# Editing a nanobody against an acyl carrier protein

The surface covered by this nanobody ran along one helix of an acyl carrier protein from Chloroflexota and onto the nearby loops and a short helical turn. It mixed oily leucine and methionine side chains with polar and acidic ones.

Target sequence: MADTTQRVIQVVARELRTPESSITAASKFQEDLGADSLALTRLGMALETEFGCTVLDDDAELIVTVGGMVTYIEGRLAA

Starting nanobody: DVQLVESGGGLVQPGGSLRLSCAASESIVSISTMAWYRQGPGEQRELVAVILRRGKPVYADSVKGRFTISRDNAKNMVYLLMSNLRPEDTAVYYCNRGPRAPWGQGTQVTVSS

Residues are numbered sequentially along each chain, without an antibody numbering scheme. All structures and outcomes here are computed, and none has been confirmed by experiment. Each mutant was compared with the best design so far, called the reference. The first reference was the starting nanobody, which could not be placed reliably on the target.

## 1. R54→S and V58→I

With R54→S and V58→I, both in the binder's CDR2 loop, the mutant was predicted to bind worse. One edit removed a positive charge and the other enlarged a hydrophobic side chain. Neither design had a dependable position on the target, so no contacts could explain the difference.

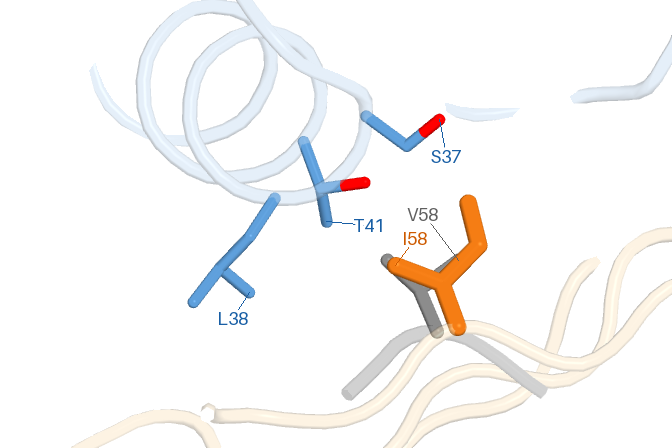
Binder edit V58→I near target S37, L38 and T41, with the old side chain in gray, the new one in orange and target residues in blue. The close-ups each come from a single predicted structure, whose polar contacts are dashed; the text follows the consensus of the predictions, so the two can differ.

## 2. K56→R and P99→I

Pairing K56→R in CDR2 with P99→I in CDR3 gave a mutant predicted to bind far better. The nanobody now had a defined position. Its R56 formed a salt bridge with target E61, while I99 rested against target M45 and A46 and hydrogen-bonded through its backbone to target T49.

Arginine's broad, charged tip suits a carboxylate, and isoleucine suits an oily helix face, so either edit could have helped. Both were carried into the new reference.

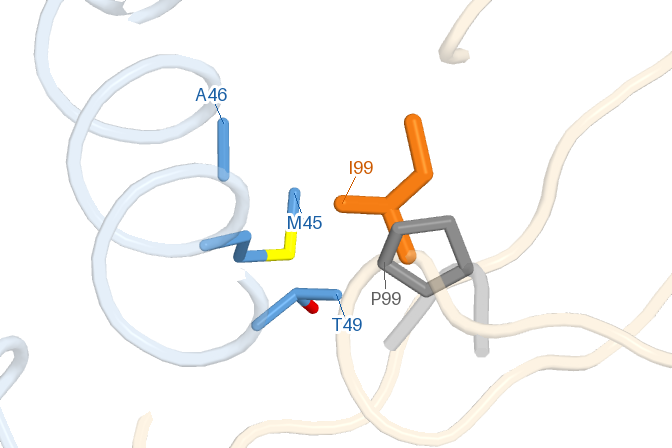
Binder edit P99→I with target M45, A46 and T49.

## 3. G98→E

The CDR3 edit G98→E was predicted to bind far worse. The glycine had only grazed target M45, yet with glutamate there the complex lost its reliable arrangement. This version of the loop may have had trouble accommodating a side chain, though the contacts did not show why.

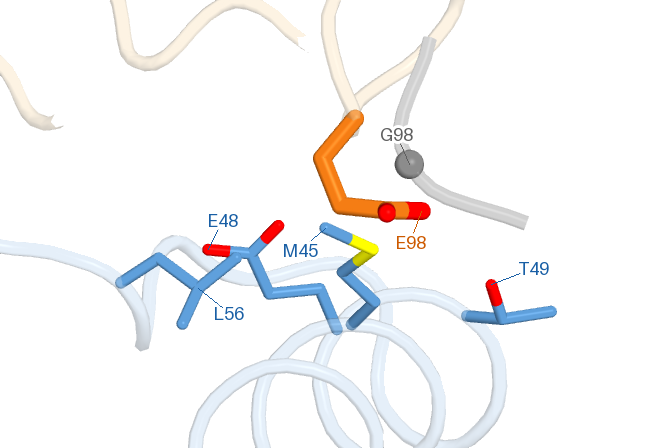
Binder edit G98→E with target M45, E48, T49 and L56.

## 4. G98→N

A mutant carrying G98→N was also predicted to bind far worse. Glycine's light touch on target M45 again gave way to an uncertain placement. Asparagine is neutral, so charge alone seemed unlikely to account for both losses at this position.

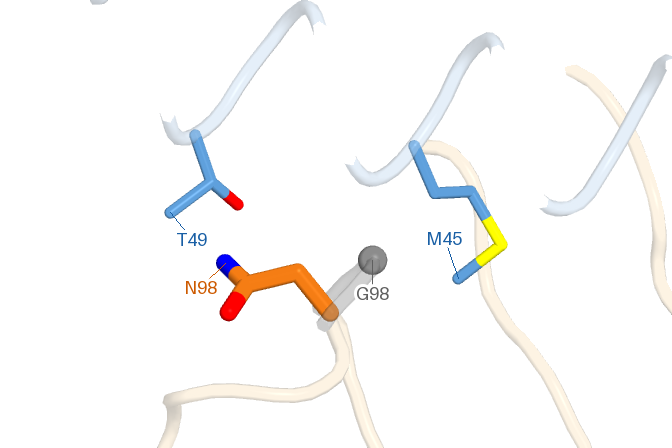
Binder edit G98→N with target M45 and T49.

## 5. R100→Q

Predicted binding was worse after R100→Q in CDR3. The arginine had brushed target T49, while the shorter, neutral glutamine made no consistent contact. Elsewhere, binder T33 and V50 came away from target M45, and binder L52 from target L56. The arginine may therefore have helped seat the nanobody despite touching so little itself.

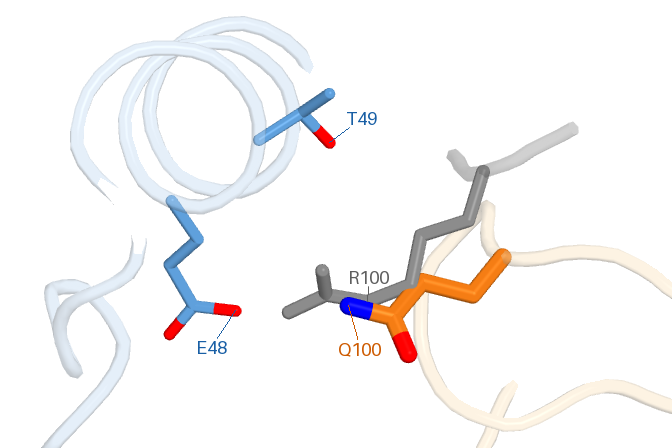
Binder edit R100→Q with target E48 and T49.

## 6. R54→K, P57→T and I99→G

This mutant combined R54→K and P57→T in CDR2 with I99→G in CDR3, and it was predicted to bind better. Binder R54 had formed a salt bridge with target D58. K54 instead lay against target D57, with hydrogen bonds involving the backbone of each. Binder L52 and the R53 backbone also gained contacts with that aspartate, and binder V58 settled against target S37. Binder position 57 had no consistent contact before or after.

G99 gave up isoleucine's packing and hydrogen bond, merely skimming target M45, and binder A35 and V50 lost their packing on that methionine. A closer CDR2 fit apparently outweighed these losses, though no single edit could be credited. All three entered the reference.

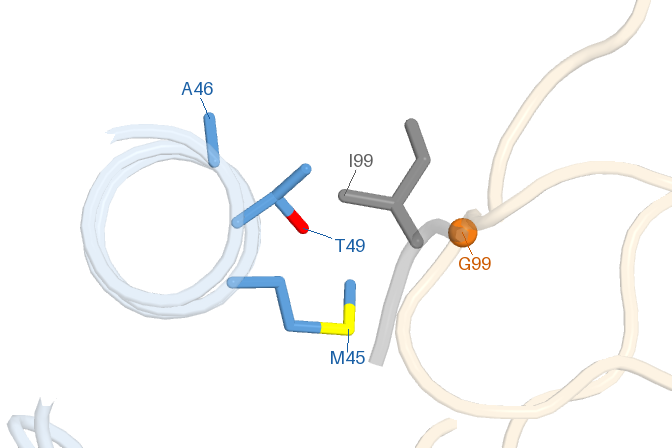
Binder edit I99→G with target M45, A46 and T49.

## 7. R56→Y and V58→I

The CDR2 pair R56→Y and V58→I was predicted to bind far worse. Uncharged tyrosine could not replace the salt bridge to target E61 and found no steady partner. Valine had fitted against target S37 and L38, whereas isoleucine kept only L38.

Binder R53 gained a salt bridge to target D57 but lost its hydrogen bond to the target L56 backbone. Binder L47 and L52 also parted from target R42 and D57, respectively. Losing the charge pair at E61 was a plausible cause, but the edits were not separated.

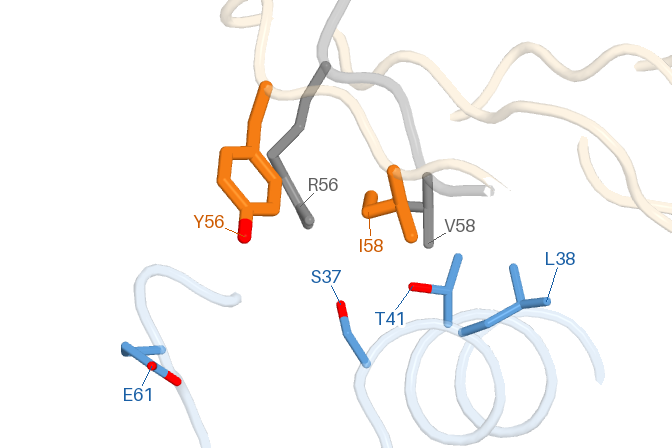
Binder edits V58→I and R56→Y with target S37, L38, T41 and E61.

## 8. T33→S

Trimming a methyl group with T33→S in CDR1 left a mutant predicted to bind worse. Threonine had touched both M45 and L56 of the target, while serine reached only M45. The methyl probably helped fill the space between these two hydrophobic side chains.

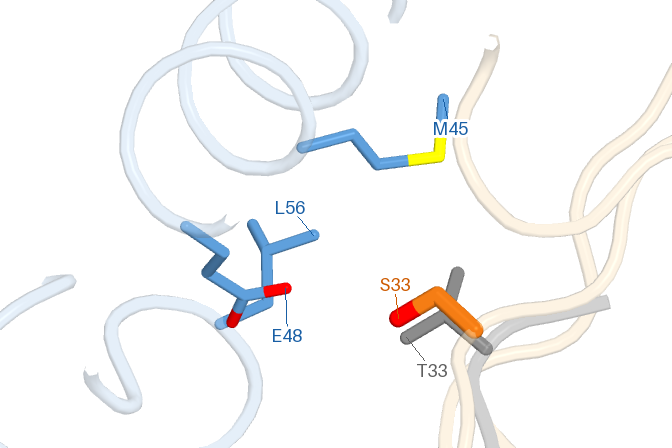
Binder edit T33→S with target M45, E48 and L56.

## 9. R56→K and T57→P

Restoring two starting CDR2 residues through R56→K and T57→P made predicted binding far worse. Lysine kept the positive charge but lost the salt bridge to target E61, only brushing target D58. Proline, like threonine, had no regular partner.

Binder L52 and K54 shifted from target D57 to D58, and the R53 backbone lost its hydrogen bond to D57. The loop seemed to have slipped by one residue, which could reflect lysine's shorter reach, proline's restricted backbone or both.

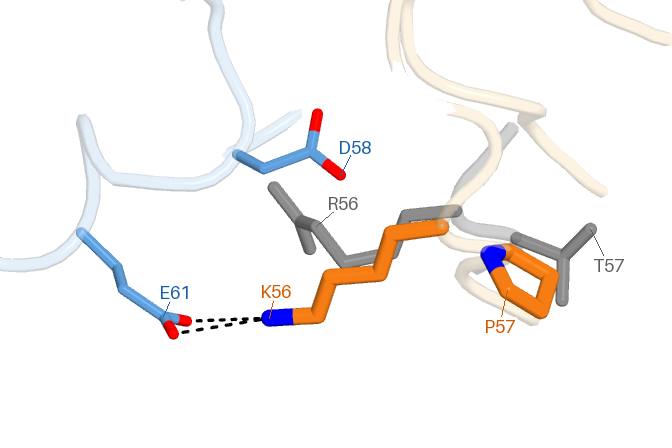
Binder edits R56→K and T57→P with target D58 and E61.

## 10. L52→D, R53→K and R56→Y

Together, the CDR2 edits L52→D, R53→K and R56→Y were predicted to bind far worse. In the reference, binder L52 lay against target L56 and D57, R53 hydrogen-bonded to both, and R56 paired with target E61. The mutant could not be positioned with confidence. An aspartate would be a poor match for an oily patch bordered by acids, but any of the three edits may have contributed.

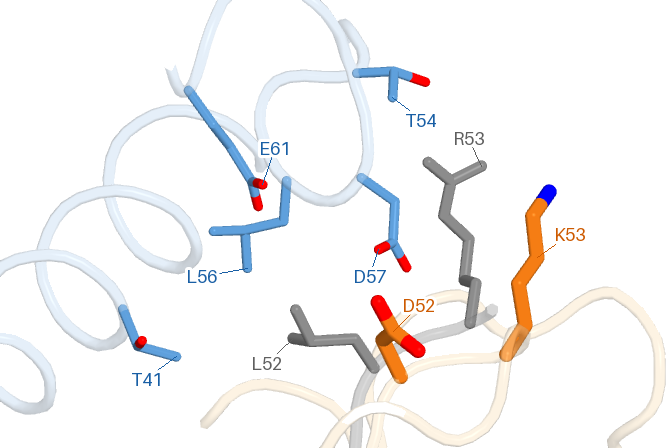
Binder edits L52→D and R53→K, laid onto the earlier design's pose, with target T41, T54, L56, D57 and E61.

## 11. G98→E

Tried on the current reference, G98→E in CDR3 was predicted to bind better. Glutamate made only glancing contact with target M45 and T49, just as glycine had, so its contacts did not explain the gain.

The same edit had been strongly unfavorable in mutant 3, before the binder acquired K54, T57 and G99. Perhaps the neighboring glycine now gave the loop enough freedom to accept a side chain. E98 was kept in the reference.

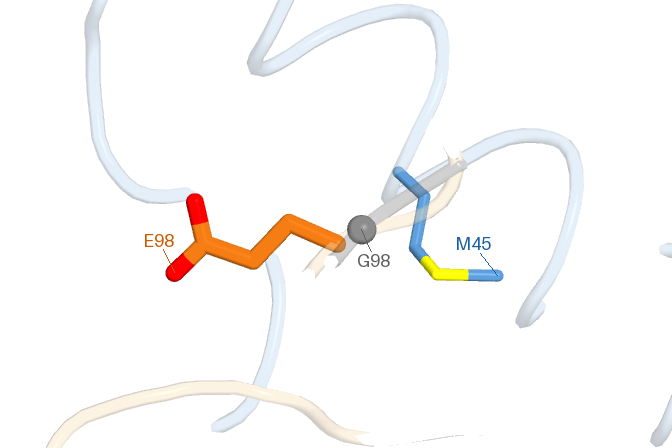
Binder edit G98→E with target M45.

## 12. L52→F and E98→K

With L52→F in CDR2 and E98→K in CDR3, the nanobody was predicted to bind far worse. Leucine had nestled against target L56 and D57, and glutamate had skimmed target M45 and T49. No trustworthy arrangement remained. The rigid phenyl ring may have been too bulky, but its effect could not be separated from the charge reversal.

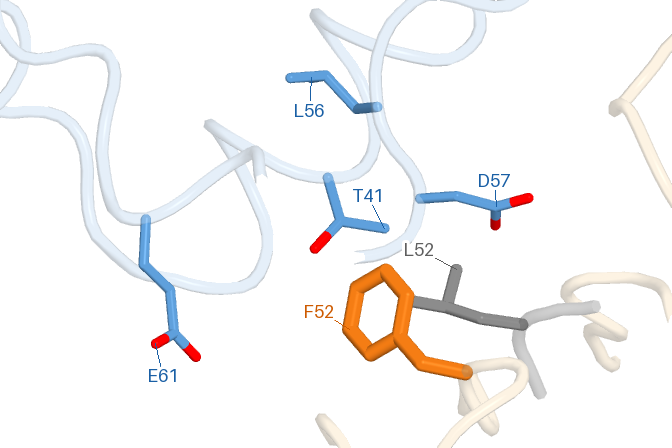
Binder edit L52→F with target T41, L56, D57 and E61.

## 13. V50→L, L52→E and Y59→F

The CDR2 edits V50→L, L52→E and Y59→F produced a mutant predicted to bind far worse. Binder V50 had sat against target T41, L52 against target L56 and D57, and Y59 lightly against target L38. The mutant's placement became uncertain. Glutamate beside target D57 could have caused repulsion, although the larger leucine or the missing tyrosine hydroxyl might also have mattered.

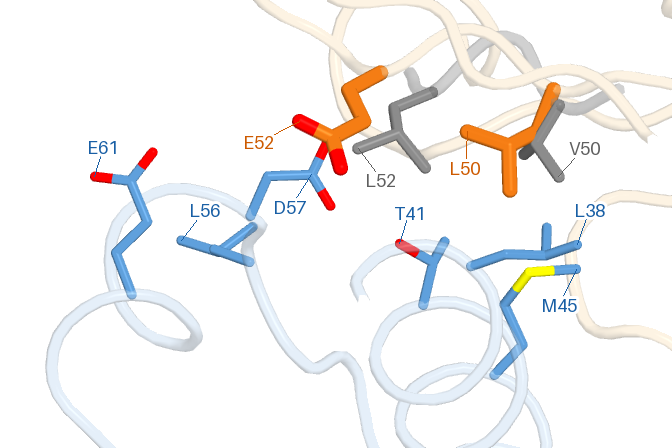
Binder edits L52→E and V50→L with target L38, T41, M45, L56, D57 and E61.

## 14. R53→K, E98→Y and R100→T

Combining R53→K in CDR2 with E98→Y and R100→T in CDR3 led to far worse predicted binding. In this reference, binder R53 formed a salt bridge with target E48 and hydrogen bonds with target L56 and D57. Lysine, with fewer hydrogen-bond donors, lost all of these and only grazed the latter two residues.

Binder Y98 lay against target E48, T100 brushed target T49 as arginine had, and binder Y37 gained contact with target M45. However, binder T33 left that methionine, and L52 and the K54 backbone lost their hold on target D57. The new packing apparently could not offset the disrupted network.

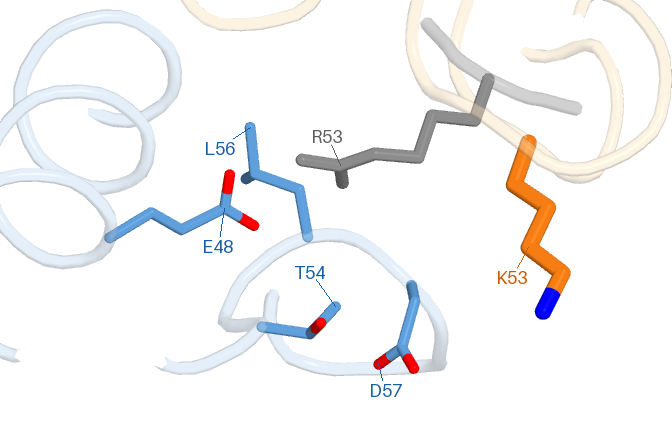
Binder edit R53→K with target E48, T54, L56 and D57.

## 15. K54→S, V58→A and Y59→L

Shrinking three CDR2 side chains through K54→S, V58→A and Y59→L was predicted to make binding far worse. Binder K54 had held target D57, V58 had covered target S37 and L38, and Y59 had brushed that leucine. The mutant had no dependable placement, perhaps because the smaller residues weakened two parts of the interface at once.

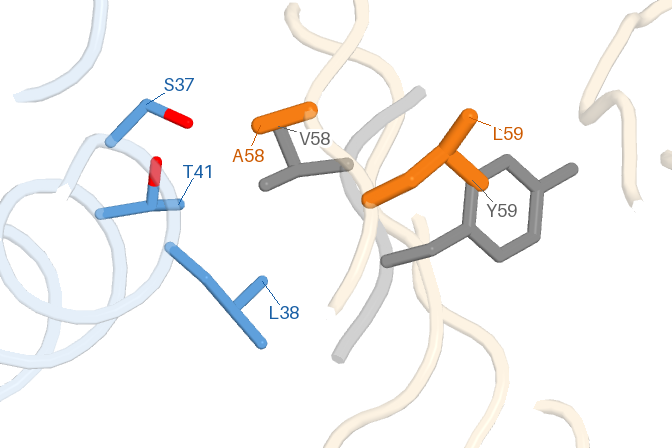
Binder edits V58→A and Y59→L with target S37, L38 and T41.

## 16. K54→D

The charge reversal K54→D in CDR2 was predicted to bind far worse. Lysine's packing and backbone hydrogen bond with target D57 disappeared, and the new aspartate sat near the equally negative target D58. Binder L52 and R53 also lost contacts with D57. Binder R56 gained a salt bridge to target D58, but binder E98 now lay near target E48, another like-charge pair. Repulsion from the acidic loop probably displaced the nanobody.

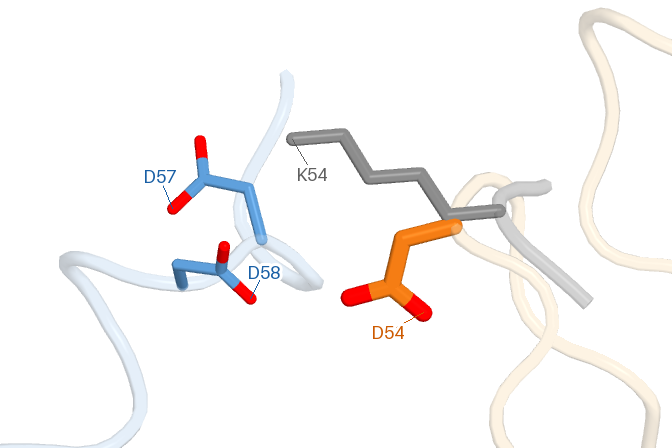
Binder edit K54→D with target D57 and D58.

## What this target wants from a binder

The best design was mutant 11, which differed from the start by R54→K, K56→R, P57→T, G98→E and P99→G. It had a confidently modelled interface and was predicted to bind far better than the starting nanobody.

Its sequence: DVQLVESGGGLVQPGGSLRLSCAASESIVSISTMAWYRQGPGEQRELVAVILRKGRTVYADSVKGRFTISRDNAKNMVYLLMSNLRPEDTAVYYCNREGRAPWGQGTQVTVSS

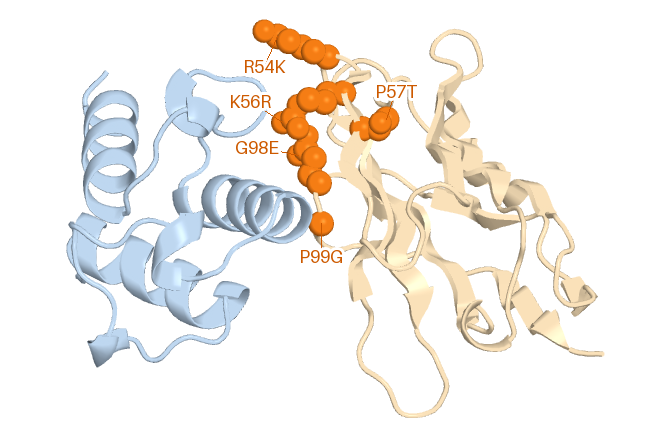
The whole final complex, with the target in pale blue, the binder in pale orange and side chains that differ from the start as orange spheres.

The predictions favored a positively charged CDR2 facing the target's acidic residues. Binder R53 paired with target E48, R56 paired with target E61, and K54 lay against target D57, which also received backbone hydrogen bonds. Mutants with lysine in place of either arginine fared worse, though always alongside other edits.

They also favored modest side chains with hydrophobic surface for packing: binder T33 on target M45, V50 on target T41, L52 on target L56 and D57, and V58 on target S37 and L38. Framework L47 covered target L38, R42 and M45 but was never edited. Neither was binder D61, which remained near the like-charged target D36.

In CDR3, the predictions favored keeping R100, and favored E98 only in the background containing K54, T57 and G99. Single edits argued against an acid at binder position 54 and against trimming T33 to serine. Combined edits suggested avoiding acidic or aromatic replacements for L52 and resizing V58.